Researcher: The target is a response regulator transcription factor from Actinomycetota, possibly a single domain of it: MSSAFGPAVQDDETGDSTPAVIRVVIAEDHGVVADGIATMLSFEEDLDVLSIVDSGEDLVSAVRTHQPDVALVDINLVGMDGLTAVRTLNRENTPTRAMALTMFTDHDTVTRAVAAGVAGYLPKNVRRQELVQAVRAVAAGKGFLHPDVTRPFLDRVGPISSHSGITPLSEREQEVLEELAKGSSTREIASELGLGDETVKSHLSRIYQKLRAQDRVQAVVIAMRHGLVQ

The starting minibinder is: MSKREERKQKIQKKYEASLKKFKAEGFAEEALDAFDDMAGDMLDILDEFVNEGASDDALDNWVENFDNSAELMKQIGRAYAEAAAAQ

Predicted complex (target, then binder):
């Protein structure tokens, strides 16, 4: 299977492809920001911005049309949000690698972006050389996290909520706790949530630690007292 | 076992392997929470893709993409540890 065999066959330009020009689409609904990004990339002879769109729907359409190497995606697009667009591209198994852009970073936003399958994550105020480096890295199949994106994880270390006194549970931990409160065994929880037994045990250990519970019964009692379960 | 269940099991095995490495590196609780949330979201997204009729190739690629997402979360966990040590 090779690119020499004509049009539109999905071929395996796997990992060793180094295109002479990296083709880029930008999804950003703030026109000044979009123009600034496009301008920063335009100085590089090996980068070509094919399209600038301002919605997730138009991003998906542009990717289908252009099949770019990289999509730079504002997370907070109007309409279909940027992460929903990234998920759609992955559902369609597009080879385009998405990079998330944001004005601010927070723990939950970065986590959701990584879960949606982005290959990179940048602040919108990134310097031109850093942006170019990131686009080249992602086009080459590498992941890229800008250092300023990781700093907010420390800033999100807040005190335990004073009116509950409990470290917040993750969404998976909450699901496990809800099954635990129904009286389910570890194996029943695993079956109900589609998890492995060891995964459930790991979640239970973290739940007990966060609730400061010494056993299952105490965990359920604490959870009921704080309205975490019914 | 259905193909959906097999794919979920494969993600769960990848999750467990990565979690073991995260714990061995001493990642902060916030980084472990973020990793749990990411993994749960990827399982939920798999279900969405199945229900929306995604191809077997797309579903298999999604399963393999877990390793990339886990590696990015490891970079976050390492940055957390480095920033805490520099405090």
């Amino acid at each position: 299977m090779s690119s020499a065999f004509g049009p539109a066959v999905q071929d395996d330009e796997t990992g060793d492809s180094t295109p002479a020009v990296i083709r880029v689409v930008i999804a950003e609904d703030h026109g000044v920001v979009a123009d600034g990004i496009a301008t920063m990339l335009s100085f590089e002879e090996d980068l070509d911005v094919l399209s600038i769109v301002d919605s997730g729907e138009d991003l998906v359409s542009a990717v289908r049309t252009h099949q770019p190497d990289v999509a730079l995606v504002d997370i907070n697009l109007v309409g279909m949000d940027g992460l929903t667009a990234v998920r759609t591209l992955n559902r369609e198994n597009t080879p385009t690698r998405a990079m998330a852009l944001t004005m601010f970073t927070d723990h939950d936003t970065v986590t959701r972006a990584v879960a949606a399958g982005v290959a990179g994550y940048l602040p919108k105020n990134v310097r031109r050389q850093e942006l170019v480096q990131a686009v080249r890295a992602v086009a080459a199949g590498k992941g890229f996290l800008h250092p300023d994106v990781t700093r907010p994880f420390l800033d999100r270390v807040g005190p335990i909520s004073s009116h509950s006194g409990i470290t917040p549970l993750s969404e998976r931990e909450q699901e496990v706790l809800e099954e635990l409160a129904k009286g389910s065994s570890t194996r029943e929880i695993a079956s109900e949530l589609g998890l492995g037994d060891e995964t459930v045990k790991s979640h239970l250990s973290r739940i007990y630690q966060k609730l400061r519970a010494q056993d299952r019964v105490q965990a359920v009692v604490i959870a009921m007292r704080h309205g975490l379960v019914q | 076992m259905s193909k959906r269940e097999e794919r979920k099991q494969k993600i769960q095995k990848k999750y467990e392997a990565s979690l073991k490495k995260f714990k061995a590196e001493g990642f902060a609780e916030e980084a472990l929470d973020a990793f749990d949330d990411m993994a749960g979201d990827m399982l939920d997204i798999l279900d969405e893709f199945v229900n929306e009729g995604a191809s077997d190739d797309a579903l298999d690629n999604w399963v393999e993409n877990f390793d990339n997402s886990a590696e990015l979360m490891k970079q976050i966990g390492r940055a957390y540890a480095e920033a805490a040590a520099a405090q």

Modeller: All structures and binding changes here are computed predictions, not measurements.

Researcher: The first trial changes phenylalanine 49 to glutamine in binder helix 2, where the ring lies against target Arg87, Asn90 and Arg91. Is this a stronger binder than the start?

Modeller: No, it is predicted to be weaker. Glutamine keeps only the Arg91 contact, although binder Gln75 gains a hydrogen bond to the backbone of target Leu145. The broad ring probably covers the arginine side chains better. The start remains the parent sequence, the best design so far.

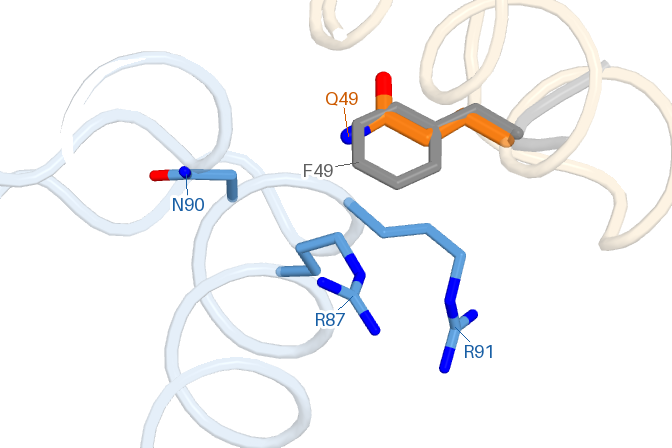
Phenylalanine 49 to glutamine, with the old side chain gray, the new one orange, and target Arg87, Asn90 and Arg91 blue. Each close-up shows one of several predicted models, with close polar atoms joined by dashes; the text follows the consensus of the predictions, so the two can differ.

Researcher: Binder Asp36, in helix 2, forms a salt bridge with target Arg206 but sits near target Glu173. What happens to binding on changing aspartate 36 to threonine?

Modeller: Predicted binding rises sharply, and this becomes the parent sequence. Threonine rests against target Ser202 and Arg206, and the binder shifts, bringing its Leu43 onto target Glu198. Removing a negative charge near Glu173 may help, though so may the repositioning.

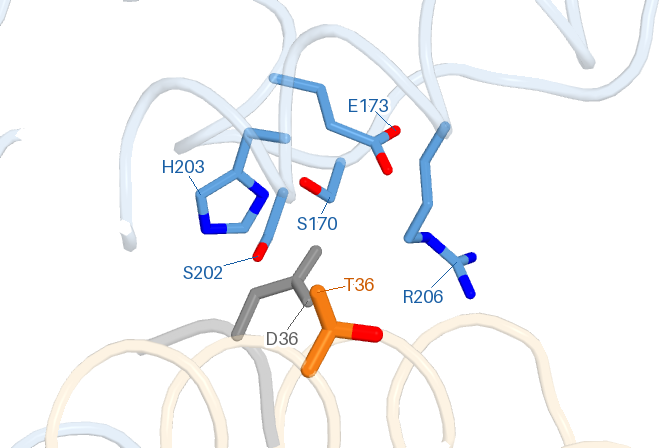
Aspartate 36 to threonine, with target Glu173, Ser202 and Arg206.

Researcher: Binder Ala31, in helix 2, has no steady target contact. After changing alanine 31 to isoleucine, does binding go down?

Modeller: No, it is predicted to stay level. Isoleucine reaches target Phe153, but binder Ala79 loses target Thr150, so gains and losses may cancel. The mutation is not kept.

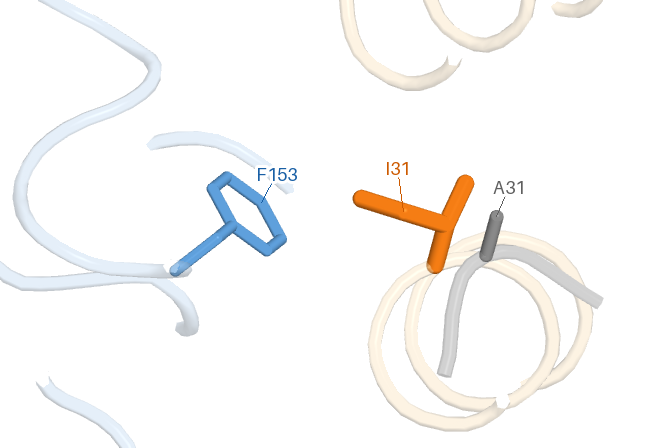
Alanine 31 to isoleucine, with target Phe153.

Researcher: Binder Met38, in helix 2, sits against target Val114 and Ala115. Does methionine 38 to tryptophan make a better binder?

Modeller: No, a far worse one in the prediction. Tryptophan contacts target Thr111 and Val114, while binder Ser69 loses its hydrogen bond to the Val114 backbone and binder Met73 loses its packing there. The rigid ring probably crowds its neighbours, so methionine stays.

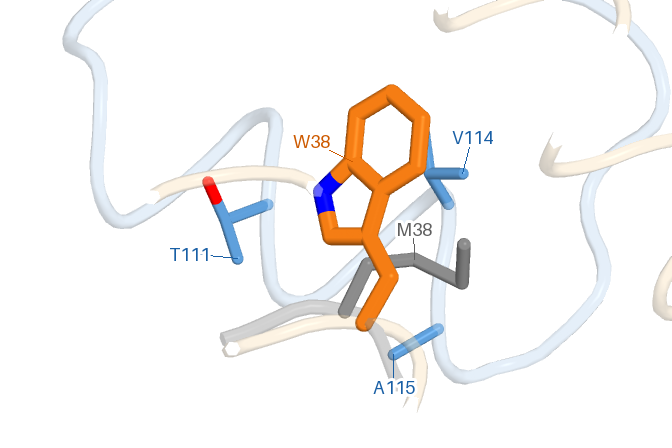
Methionine 38 to tryptophan, with target Thr111, Val114 and Ala115.

Researcher: Back at the binder ring covering target Arg87, Asn90 and Arg91, does phenylalanine 49 to serine give a stronger binder than the parent sequence?

Modeller: No, it is predicted to be much weaker. Serine only grazes Arg91, the binder shifts, and its Glu52 loses a salt bridge to that arginine. As with glutamine, a smaller polar group seems unable to replace the ring, which is retained.

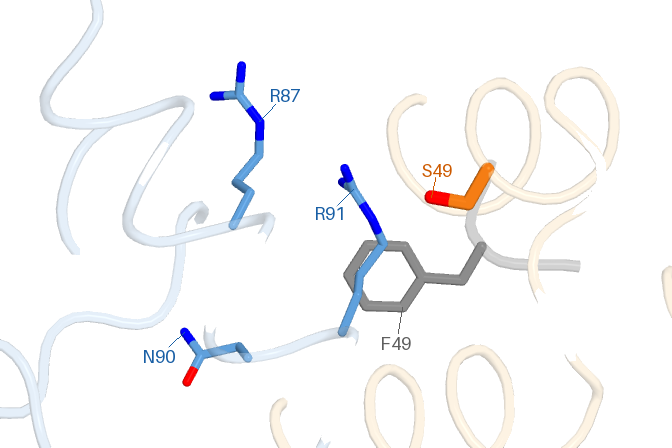
Phenylalanine 49 to serine, with target Arg87, Asn90 and Arg91.

Researcher: Binder Asp41, in helix 2, touches target Ala115. What happens to binding with aspartate 41 to asparagine?

Modeller: It is expected to stay put. Asparagine keeps that contact and hydrogen-bonds to target Thr199 through both side chain and backbone. These bonds may merely replace bonds to water. The parent sequence is unchanged.

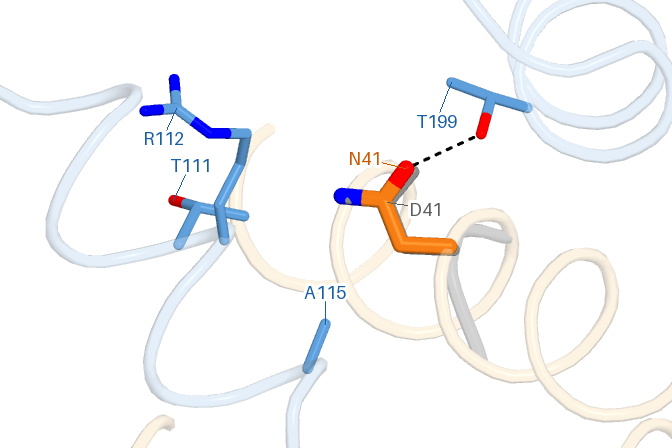
Aspartate 41 to asparagine, with target Ala115 and Thr199.

Researcher: The next trial combines lysine 8 to glutamate, aspartate 44 to asparagine and leucine 72 to glutamate, in binder helices 1, 2 and 3 respectively. The lysine forms a salt bridge with target Glu198, the aspartate hydrogen-bonds to target Thr199 and the Glu198 backbone, and the leucine nestles against target Val114, Ala119 and Gly143. Does binding go down?

Modeller: Yes, predicted binding falls steeply, and all three are dropped. The binder cannot be placed reliably, so its new contacts are unknown. Reversing a charge beside Glu198 or burying one at the leucine's nonpolar site could hurt, but no single mutation can be blamed.

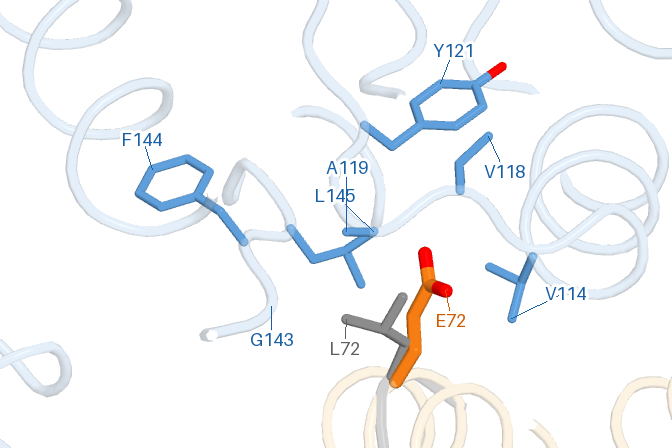
Leucine 72 to glutamate, with the variant overlaid on the parent sequence's pose beside target Val114, Ala119 and Gly143.

Researcher: Binder Ala79, in helix 3, contacts target Thr150. Does alanine 79 to tyrosine make a better binder?

Modeller: Yes, the prediction says it does, and this becomes the parent sequence. Tyrosine still meets Thr150, and binder Ala34 gains contact with target Phe153. The larger side chain plausibly covers more of this surface.

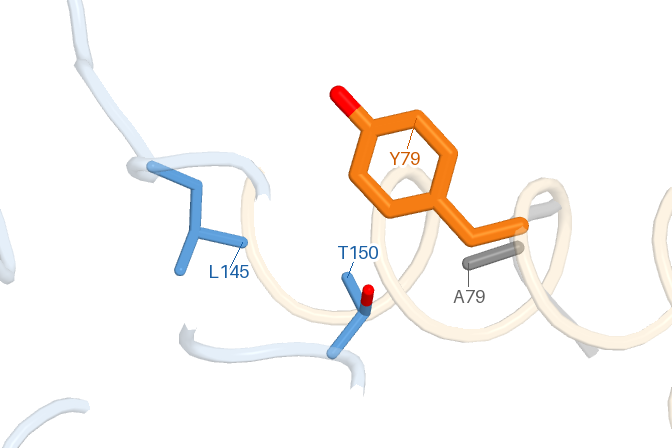
Alanine 79 to tyrosine, with target Leu145 and Thr150.

Researcher: Binder Asp57, in helix 3, only brushes target Asn93. Is the aspartate 57 to alanine variant stronger than the parent sequence?

Modeller: No, it is predicted to be equivalent and is not kept. Alanine makes the same marginal contact, suggesting that this position contributes little.

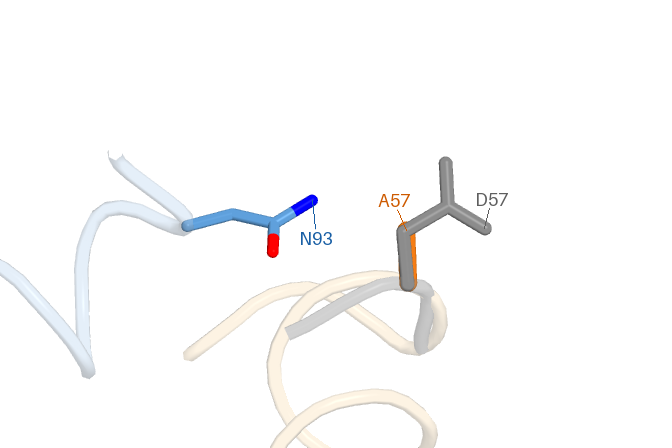
Aspartate 57 to alanine, with target Asn93.

Researcher: Binder Leu72 lies against target Val114, Ala119 and Gly143. What happens to binding with leucine 72 to tyrosine?

Modeller: It is expected to go down, so leucine stays. Tyrosine keeps those neighbours and adds a hydrogen bond to the Ala119 backbone, so the contacts do not explain the loss. The ring may fit less comfortably.

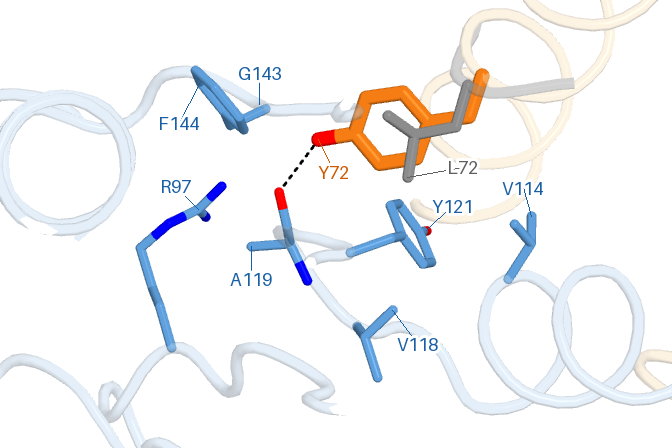
Leucine 72 to tyrosine, with target Val114, Ala119 and Gly143.

Researcher: Binder Leu32, in helix 2, just reaches target Arg206. After changing leucine 32 to valine, does binding fall?

Modeller: No, computed binding stays level. Valine also skims Arg206, so there is probably little contact to lose. The parent sequence stands.

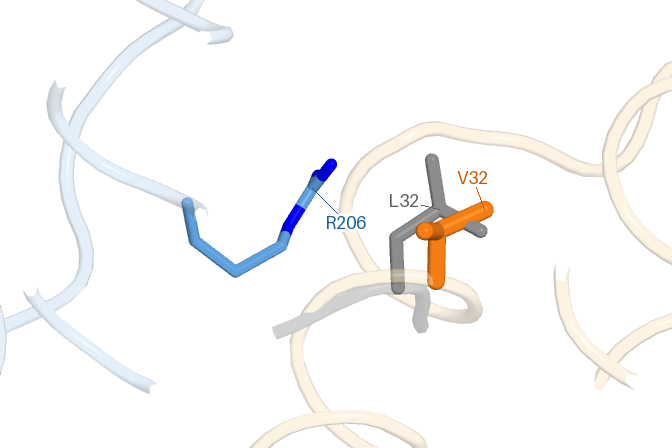
Leucine 32 to valine, with target Arg206.

Researcher: Binder Met42, in helix 2, rests on target Ala115. Does methionine 42 to glutamine improve the binder?

Modeller: No, it is predicted to be no different. Glutamine keeps that contact and hydrogen-bonds to the backbones of target Val114 and Ala115, perhaps just repaying the cost of taking its amide out of water. Methionine stays.

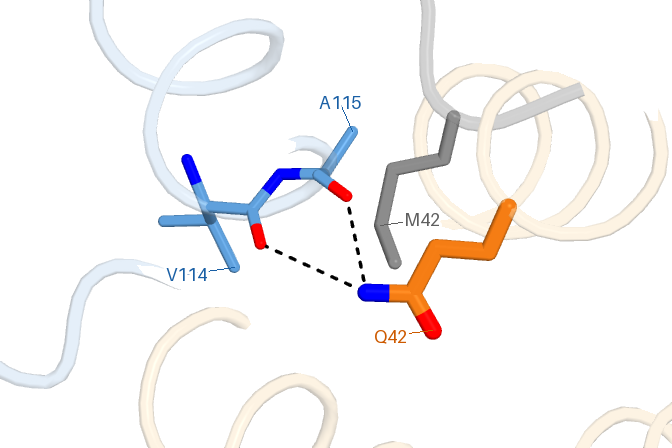
Methionine 42 to glutamine, with target Val114 and Ala115.

Researcher: Another trial combines alanine 31 to isoleucine and threonine 36 to aspartate in binder helix 2 with alanine 84 to leucine in helix 3. Neither alanine steadily contacts the target, while the threonine touches target Ser202 and His203 and hydrogen-bonds to Arg206. Is this variant stronger than the parent sequence?

Modeller: Yes, it is predicted to be stronger, and all three mutations carry forward. The binder shifts, its Ile31 meets target Phe153, and its Leu84 meets target Leu154. Binder Tyr79 and Tyr80 gain contacts with target Leu145 and Thr150 respectively, while the restored aspartate again lies near target Glu173.

Broader nonpolar packing may outweigh that repulsion. Still, the isoleucine alone makes no clear difference in an earlier parent sequence, and threonine is strongly favored in the starting one, so the credit belongs to the combination.

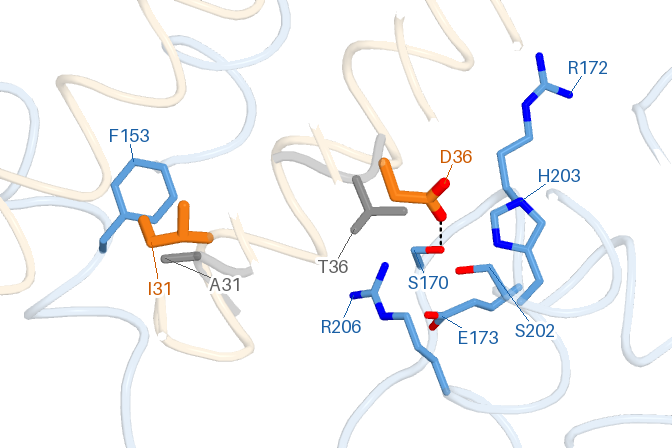
Threonine 36 to aspartate and alanine 31 to isoleucine, with target Phe153, Glu173 and Arg206.

Researcher: Binder Asp41 now touches target Ala115 and lies near the negative charge of target Glu171. What happens to binding with aspartate 41 to methionine?

Modeller: It is expected to hold steady. Methionine removes the like-charge pairing and lies against target Arg112 and Ala115. Together with the asparagine result, this suggests a tolerant position. The mutation is not kept.

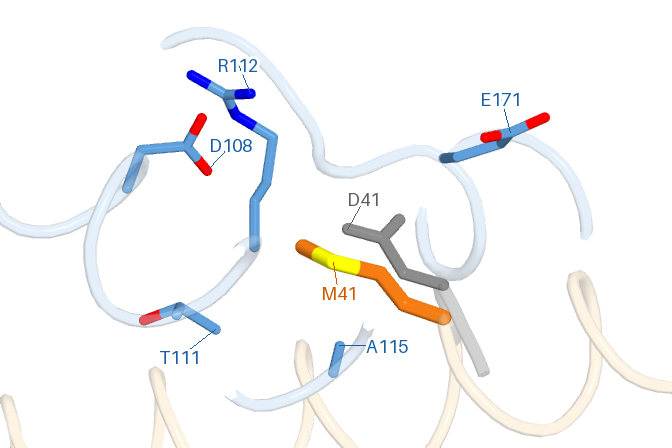
Aspartate 41 to methionine, with target Arg112, Ala115 and Glu171.

Researcher: Binder Leu32 still only grazes target Arg206. After changing leucine 32 to alanine, does binding drop?

Modeller: No, modelled binding stays level, and leucine is retained. Alanine makes similarly faint contact, and binder Asp36 is no longer close to target Glu173, with no evident benefit. As with valine, size seems to matter little here.

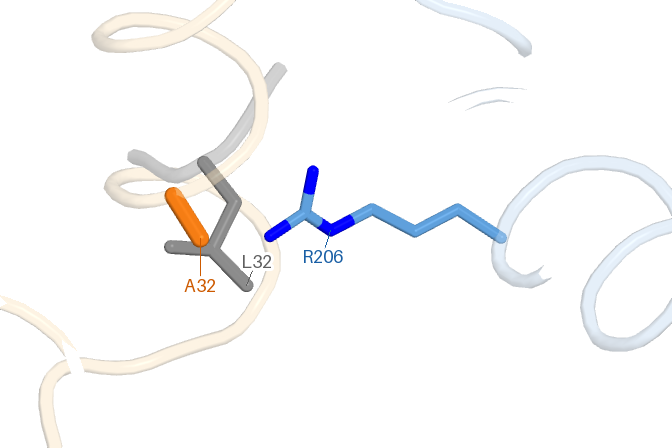
Leucine 32 to alanine, with target Arg206.

Researcher: Which design is best overall?

Modeller: The one that differs from the start by alanine 31 to isoleucine, alanine 79 to tyrosine and alanine 84 to leucine, with position 36 back at aspartate. It is predicted to bind far better than the start.

Its sequence is: MSKREERKQKIQKKYEASLKKFKAEGFAEEILDAFDDMAGDMLDILDEFVNEGASDDALDNWVENFDNSAELMKQIGRYYAEALAAQ

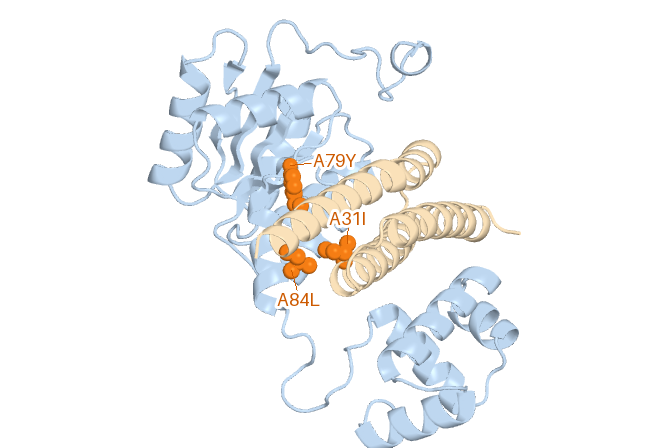
The final complex, with the target pale blue, the binder pale orange and side chains that differ from the start as orange spheres.

Researcher: What does this target want from a binder?

Modeller: The predictions favor well-fitted nonpolar coverage in three places. Binder position 49 suits an aromatic ring across target Arg87, Asn90 and Arg91. Around target Val114, methionine at binder position 38 and leucine at 72 are preferred to the aromatics tried. Target Leu145, Thr150, Phe153 and Leu154 accommodate larger groups: binder Tyr79, and Ile31 with Leu84 as part of a combination.

Binder position 36 appears to depend on context, with neutral threonine favored as a single mutation but aspartate present in the best design. Positions 32, 41, 42 and 57 tolerate the replacements tried, and extra hydrogen bonds do not guarantee better predicted binding. The predictions argue against smaller polar residues at 49, bulky rings at 38 or 72, and the combination that puts glutamates at 8 and 72 with asparagine at 44.